Engineer: The target is a bacterial hemerythrin-like domain-containing protein: MARRHESLILLSHGHHHGLVLSLRVRRAFARGSPDADELRELARAVVVFFESDLVRHFAAEEEGLFPIMEANLGRLSLIEELREEHSRFRAWVEELRRLMKTDASAETLQAFGALLHDHIRKEERVLFPIFEQRMPPEEARRAGEAIARRLAVLSPRDGG

The starting design is a 66-residue minibinder: SDEEYLKLIIELLKEEAIEGAKTFKDPQDAMNDLLDQNGDFWDFGKEKFGLTDDELLKKVIEAMKQ

Modelled complex:
């Protein structure tokens, strides 16, 4: 029951984890304003997820997927947008580390959760179909290998 | 718990279905996208609860009516 192109499936696993985190953040604010303990816990969850997942995910995209797509398909404004959004996530996480209990932290968490959802949807609904429809098969395989190598470099391959 | 996680993914799939309906003009394209984009969540329902994609989708549709 594979739903996604095999070269992209490892990225999609990370996207699914990110969608769950985004939902947790967005639900917390939908239920009313989180108190200081809830804000601290959400900020900690975002920072932990960023460091354990998104850093590697963004590296695999920025160093593997995006350059190979650009080499085959040319410059895409969508990829420029996605790179800028990666920079915004990095900046917000840095702010969250410093300002865990302020009103700025609440706005930053809301912005992070909302943009993470939209960012993942853009990749899954726009970028990945472009890859699937337009990349030559050999280049798609090469991108998948580059993605896998980048994700493996930052973690032990023999987890079990 | 697996039950709590199932509730989260149903809510998430509901959101994705609503956004897909806004994104795609053809309802079949929106449905194919929902199935294609969320593989881990469909797989979770099957592996942990024995739910087919149709059975989990039915739960998503019921959640949309609430």
């Amino acid at each position: 029951m594979a739903r996604r192109h095999e070269s992209l499936i490892l990225l999609s696993h990370g996207h699914h984890h990110g969608l769950v985190l985004s939902l947790r953040v967005r639900r917390a604010f939908a239920r009313g304003s989180p108190d200081a303990d809830e804000l601290r816990e959400l900020a900690r969850a975002v920072v932990v997820f960023f460091e354990s997942d998104l850093v590697r995910h963004f590296a695999a995209e920025e160093e593997g997927l995006f350059p190979i797509m650009e080499a085959n398909l040319g410059r895409l404004s969508l990829i420029e947008e996605l790179r800028e959004e990666h920079s915004r996530f990095r900046a917000w996480v840095e702010e969250l580390r410093r300002l865990m209990k302020t009103d700025a932290s609440a706005e930053t968490l809301q912005a992070f959760g909302a943009l993470l959802h939209d960012h993942i949807r853009k990749e899954e609904r726009v970028l990945f179909p472009i890859f699937e429809q337009r990349m030559p098969p050999e280049e798609a395989r090469r991108a998948g290998e580059a993605i896998a190598r980048r994700l493996a470099v930052l973690s032990p391959r023999d987890g079990g | 718990s697996d039950e709590e996680y199932l509730k989260l993914i149903i809510e998430l799939l509901k959101e994705e279905a609503i956004e897909g309906a806004k994104t795609f003009k053809d309802p079949q394209d929106a449905m194919n996208d929902l199935l294609d984009q969320n593989g881990d969540f469909w797989d979770f329902g099957k592996e942990k609860f024995g739910l087919t994609d149709d059975e989990l989708l039915k739960k998503v549709i019921e959640a949309m009516k609430q």

Where do they meet?

Analyst: The target offers a hydrophobic patch of Leu19, Val20 and Leu23, beside His13, His16 and His17, with Arg26, Arg27, Arg121, Arg125 and the N-terminal loop nearby. The binder's first helix covers the patch, and its second reaches the histidines. All structures and outcomes here are computed, not measured.

Engineer: What happens with Gln37Phe, Phe41Met and Asp53Ala?

Analyst: Predicted affinity is much lower. On binder helix 2, Phe37 packs against target Arg121 and Glu124 but loses the backbone hydrogen bond with His16, while Met41 gives up target Val20. Asp53, on helix 3, only grazes the target to begin with.

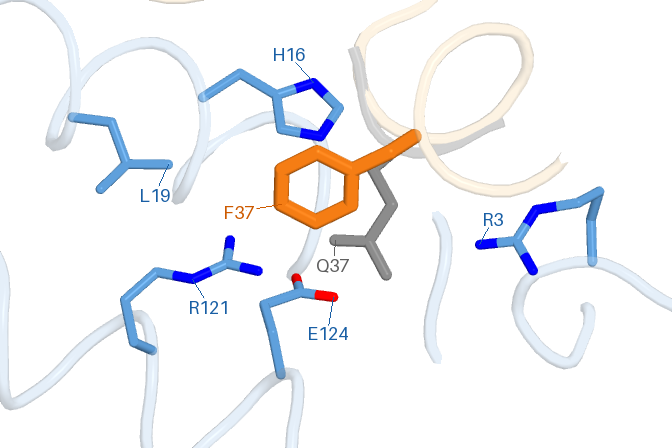
Gln37Phe near target Arg121 and Glu124, with the old binder laid onto the new pose (old side chain gray, new orange, target residues blue). Throughout, dashed lines are the polar contacts of just the one model drawn; the text goes by what most predictions agree on, which may be fewer bonds.

Engineer: And Glu11Asp, on helix 1?

Analyst: It is predicted to be neutral. The shorter acid loses target Leu23 but keeps its salt bridge to Arg27, and binder Asp36 gains one to target Arg3. Glu11 stays.

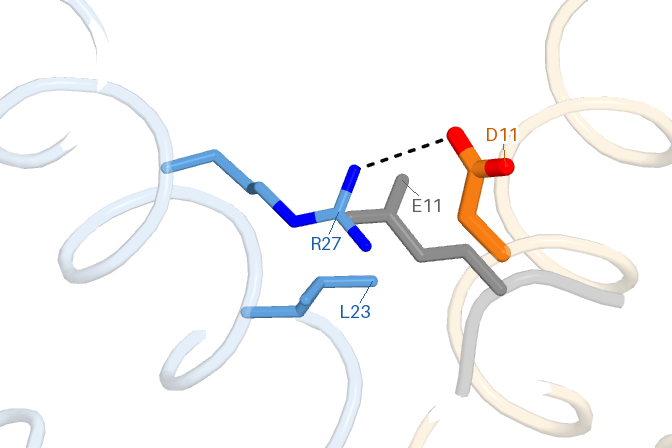
Glu11Asp beside target Leu23 and Arg27.

Engineer: What about Leu35Ala, Asp40Gly and Phe41Ile?

Analyst: They are predicted to destabilize the complex greatly, and the binder cannot be placed reliably. The original Asp40 hydrogen-bonds to target His13 and His16, and Phe41 rests on His16 and Val20, so helix 2 may lose too much support at once.

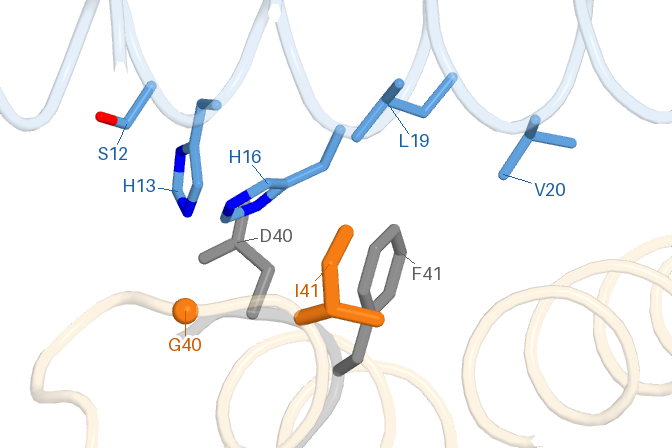
Phe41Ile and Asp40Gly near target His13, His16 and Val20.

Engineer: How do Leu35Glu, Asp36Glu and Asp40Gln fare?

Analyst: They are computed to be very unfavorable. Binder Gln40 trades hydrogen bonds with target His13 and His16 for one with His17. Binder Glu36 also approaches target Glu132, which may repel it.

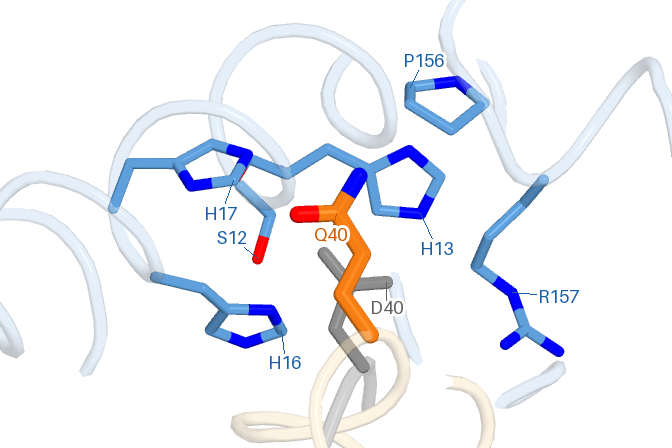
Asp40Gln among target His13, His16 and His17.

Engineer: And Glu11Asn with Gly39Arg?

Analyst: The pair is predicted to be strongly deleterious, leaving no dependable structure. Asparagine cannot keep the salt bridge to target Arg27, and binder Arg39 may bring unwelcome bulk and positive charge near target Arg3.

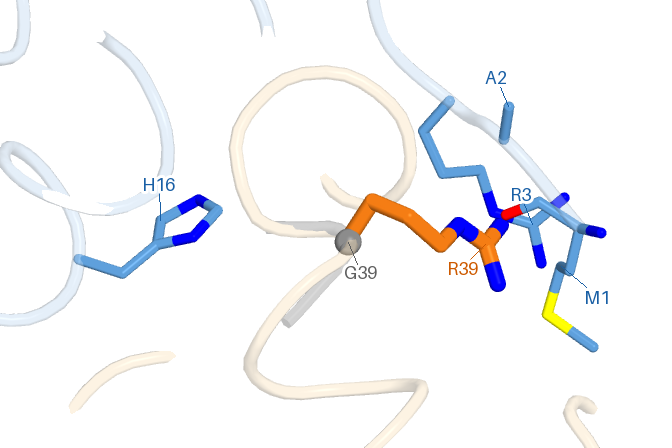
Gly39Arg laid onto the earlier design's pose, near target Arg3 and His16.

Engineer: What do Glu11Gln, Leu12Ala and Asp53Glu do?

Analyst: Predicted affinity is far lower, and the binder's placement is uncertain. Plausibly, alanine is too small to replace Leu12 on the target's hydrophobic patch, while glutamine lacks the charge that pairs with target Arg27.

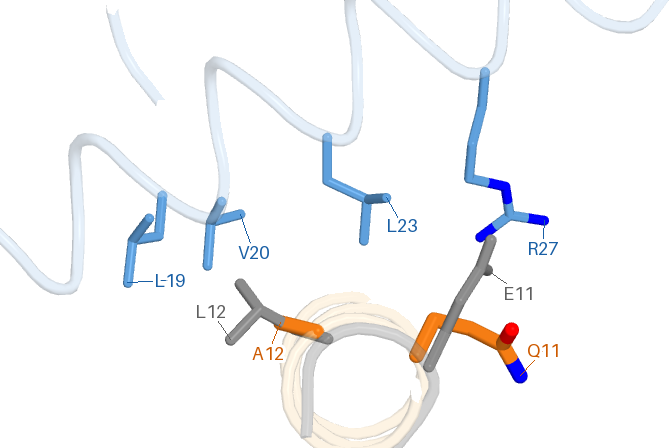
Glu11Gln and Leu12Ala with target Leu19, Val20, Leu23 and Arg27.

Engineer: And Glu15Ser alone?

Analyst: Predicted affinity is lower. Glu15, on binder helix 1, forms a salt bridge with target Arg26, which the short, uncharged serine hardly reaches.

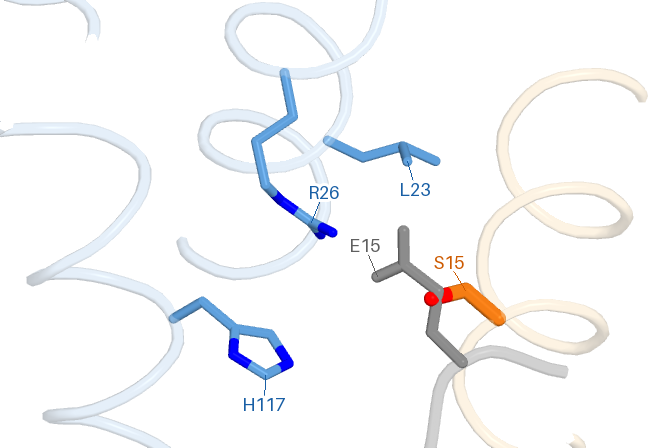
Glu15Ser near target Leu23, Arg26 and His117.

Engineer: What about Asn32Asp with Phe41Met?

Analyst: The pair is predicted to be beneficial, giving the best design so far. Binder Met41 keeps target His16 and exchanges Val20 for Leu19, while position 32 makes no lasting contact either way. Binder Tyr5 gains a hydrogen bond to target His17, and Leu8 gains packing on target Val20 and Arg24, though binder Gln37 and Asp40 lose some contact with His16. Flexible methionine may let helix 1 settle, but neither change is isolated. Both carry forward.

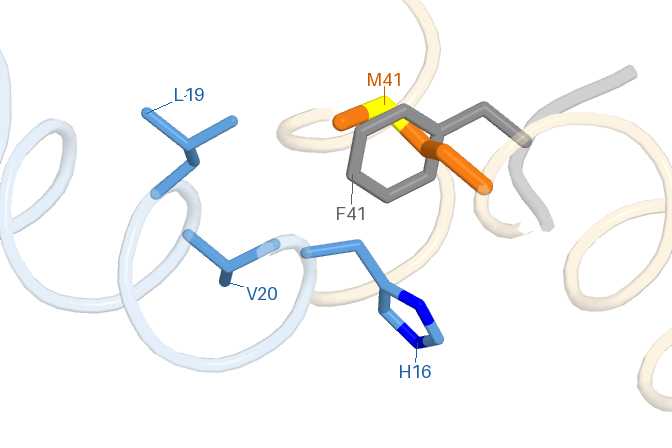
Phe41Met beside target His16, Leu19 and Val20.

Engineer: From there, Leu12Val, Leu35Trp and Gly39Trp?

Analyst: This design is computed to be much less favorable. Binder Val12 still touches the hydrophobic patch, and the tryptophans add almost no contact. The binder shifts, perhaps to accommodate their bulk, separating its Met41 from target Leu19 and its Phe44 from His16 and His17.

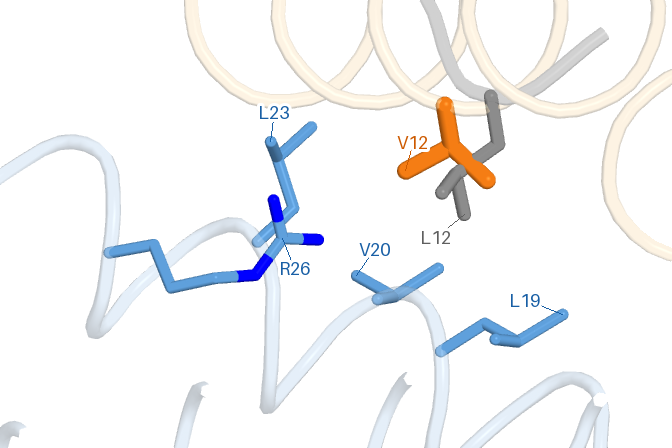
Leu12Val against target Leu19, Val20 and Leu23.

Engineer: How does Gln37His fare?

Analyst: It is predicted to destabilize the complex greatly. Gln37 hydrogen-bonds to target Arg4 in the best design so far, whereas histidine only brushes it. Packing on target Ser12, Leu19 and Arg24 also diminishes.

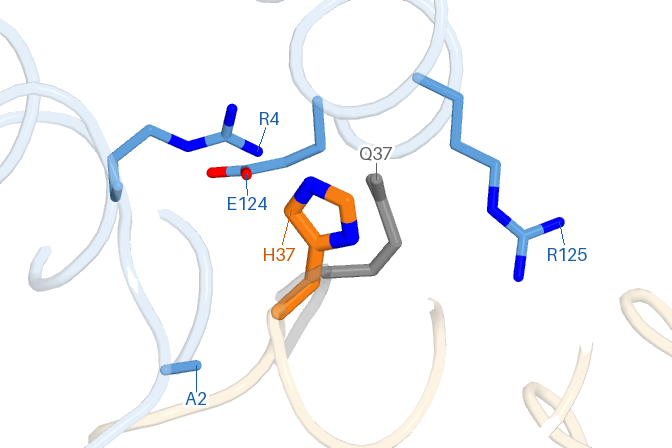
Gln37His near target Arg4, Glu124 and Arg125.

Engineer: And Asp36Lys, Gln37His and Asp40Gly together?

Analyst: Predicted affinity is higher, and all three enter the best design so far. Binder Lys36 forms a salt bridge with target Glu132 and hydrogen-bonds to the Arg3 backbone, despite nearby Arg4. Binder His37 now bonds to the backbone of target Glu124 and packs against Arg125, while Gly40 surrenders the bonds to target His13 and His16. Histidine's effect at 37 thus appears to depend on its neighbors.

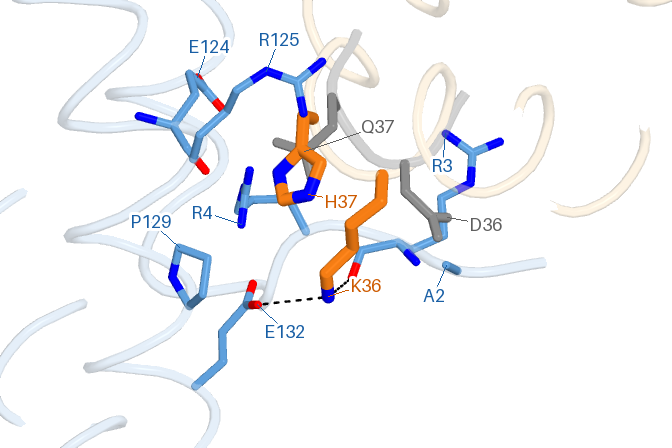
Asp36Lys and Gln37His with target Arg3, Arg4, Glu124, Arg125 and Glu132.

Engineer: What does Tyr5Ser do?

Analyst: It is predicted to be highly deleterious. Tyr5, early in binder helix 1, lies against target His16 and Val20 and hydrogen-bonds to His17. Serine holds none of these contacts, presumably for lack of reach.

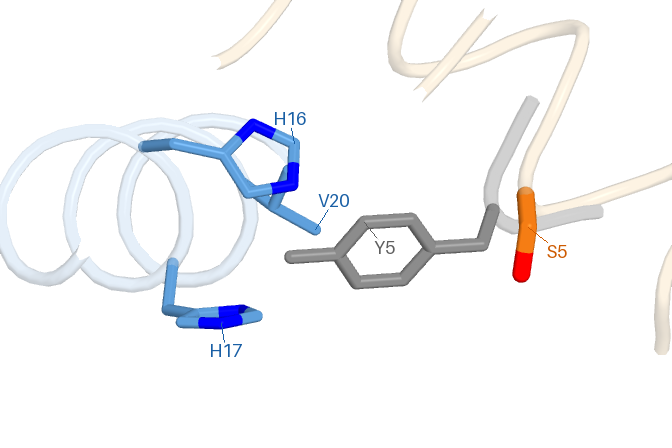
Tyr5Ser near target His16, His17 and Val20.

Engineer: And Glu15Asn with Met41Tyr?

Analyst: Predicted affinity is much lower. Binder Tyr41 adds contact with target Leu19, but Asn15 loses the salt bridge to target Arg26. Binder Asp43 also swaps its salt bridge with target Arg3 for a hydrogen bond to His13. The lost charge pairs may outweigh the added packing.

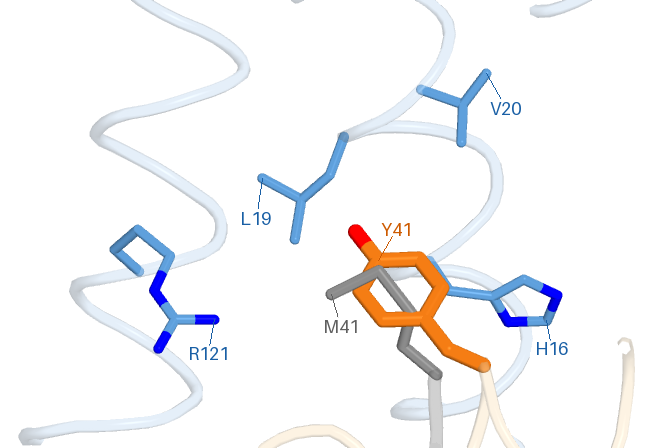
Met41Tyr beside target His16, Leu19 and Val20.

Engineer: What about Glu15Arg and Asp33Asn?

Analyst: They are computed to be very unfavorable, with no trustworthy arrangement of the complex. They remove acids that pair with target Arg26 and Arg125, and the new arginine probably repels Arg26.

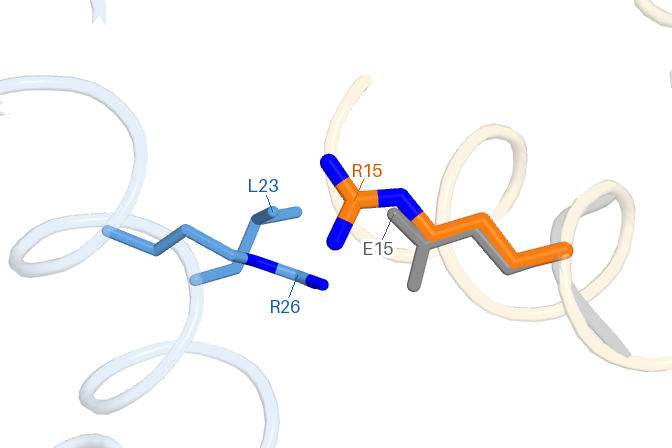
Glu15Arg laid onto the earlier design's pose, near target Leu23 and Arg26.

Engineer: How do Leu8Asp, Lys36Tyr and His37Phe fare?

Analyst: The set is predicted to be neutral and is not kept. Binder Asp8 forms salt bridges with target Arg24 and Arg27, where leucine packs. Binder Tyr36 replaces the salt bridge to target Glu132 with a hydrogen bond, and Phe37 trades its bond to target Glu124 for packing. Gains and losses may cancel.

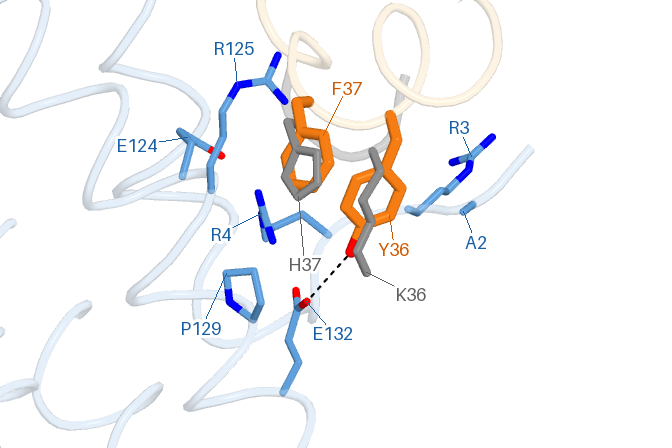
Lys36Tyr and His37Phe near target Arg3, Glu124, Pro129 and Glu132.

Engineer: And Leu12Gly with His37Arg?

Analyst: They are predicted to destabilize the complex severely, leaving the binder's position unresolved. Glycine strips a side chain from the target's hydrophobic patch, and arginine would sit near target Arg4 and Arg125. Either could be responsible.

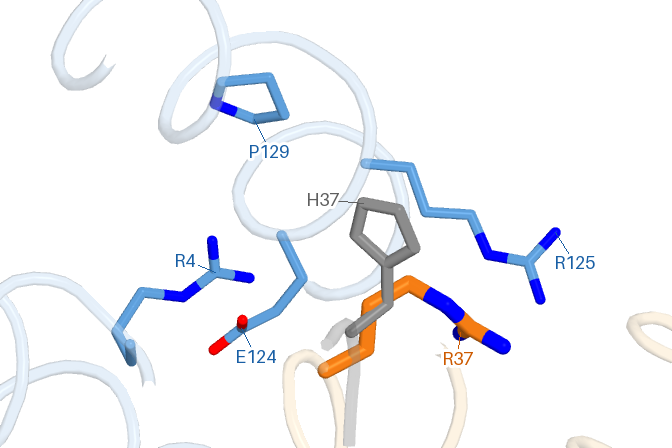
His37Arg near target Arg4, Glu124 and Arg125.

Engineer: What does Phe44Trp do?

Analyst: Predicted affinity is much higher, making this the best design so far. Either ring on binder helix 2 rests against target His16. Binder Tyr5 gains a hydrogen bond to that histidine, while Lys36 loses target Ala2. The broader indole may cover His16 better, though the contacts do not fully explain so large a gain.

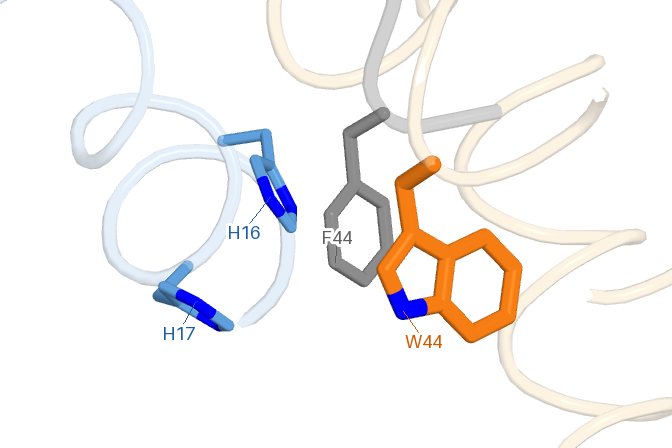
Phe44Trp beside target His16 and His17.

Engineer: Which design is best overall?

Analyst: The one carrying Asn32Asp, Asp36Lys, Gln37His, Asp40Gly, Phe41Met and Phe44Trp, with predicted affinity far above the start: SDEEYLKLIIELLKEEAIEGAKTFKDPQDAMDDLLKHNGGMWDWGKEKFGLTDDELLKKVIEAMKQ

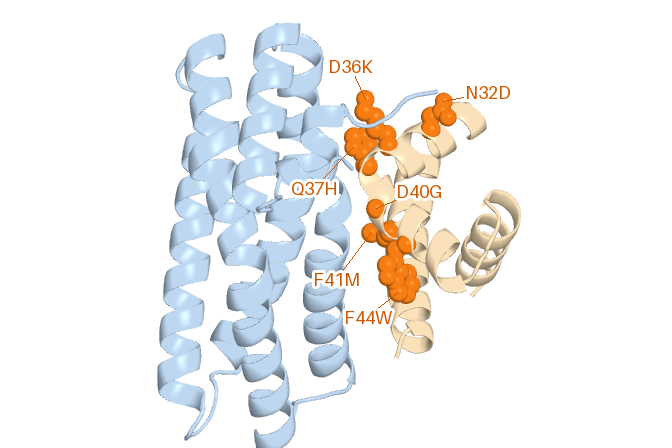
The final complex, target pale blue and binder pale orange, with side chains that differ from the start as orange spheres.

Engineer: What does this target want from a binder?

Analyst: The predictions favor aromatic side chains around target His16, with binder Tyr5 and Trp44 each supported by a single change. They also favor leucine at binder position 12 on the hydrophobic patch, although its replacements always come with other changes.

Acids suit the target's arginines: most clearly binder Glu15 opposite Arg26, then glutamate or aspartate at 11 opposite Arg27, and probably Asp33 opposite Arg125. Binder Lys36, His37 and Gly40 are favored as a group, as are Asp32 and Met41.

The predictions argue against shrinking binder Tyr5 or Leu12, removing the acids that face arginines, or introducing His37 alone. Less certainly, they disfavor bulky side chains at binder position 39 and arginines aimed at the target's own.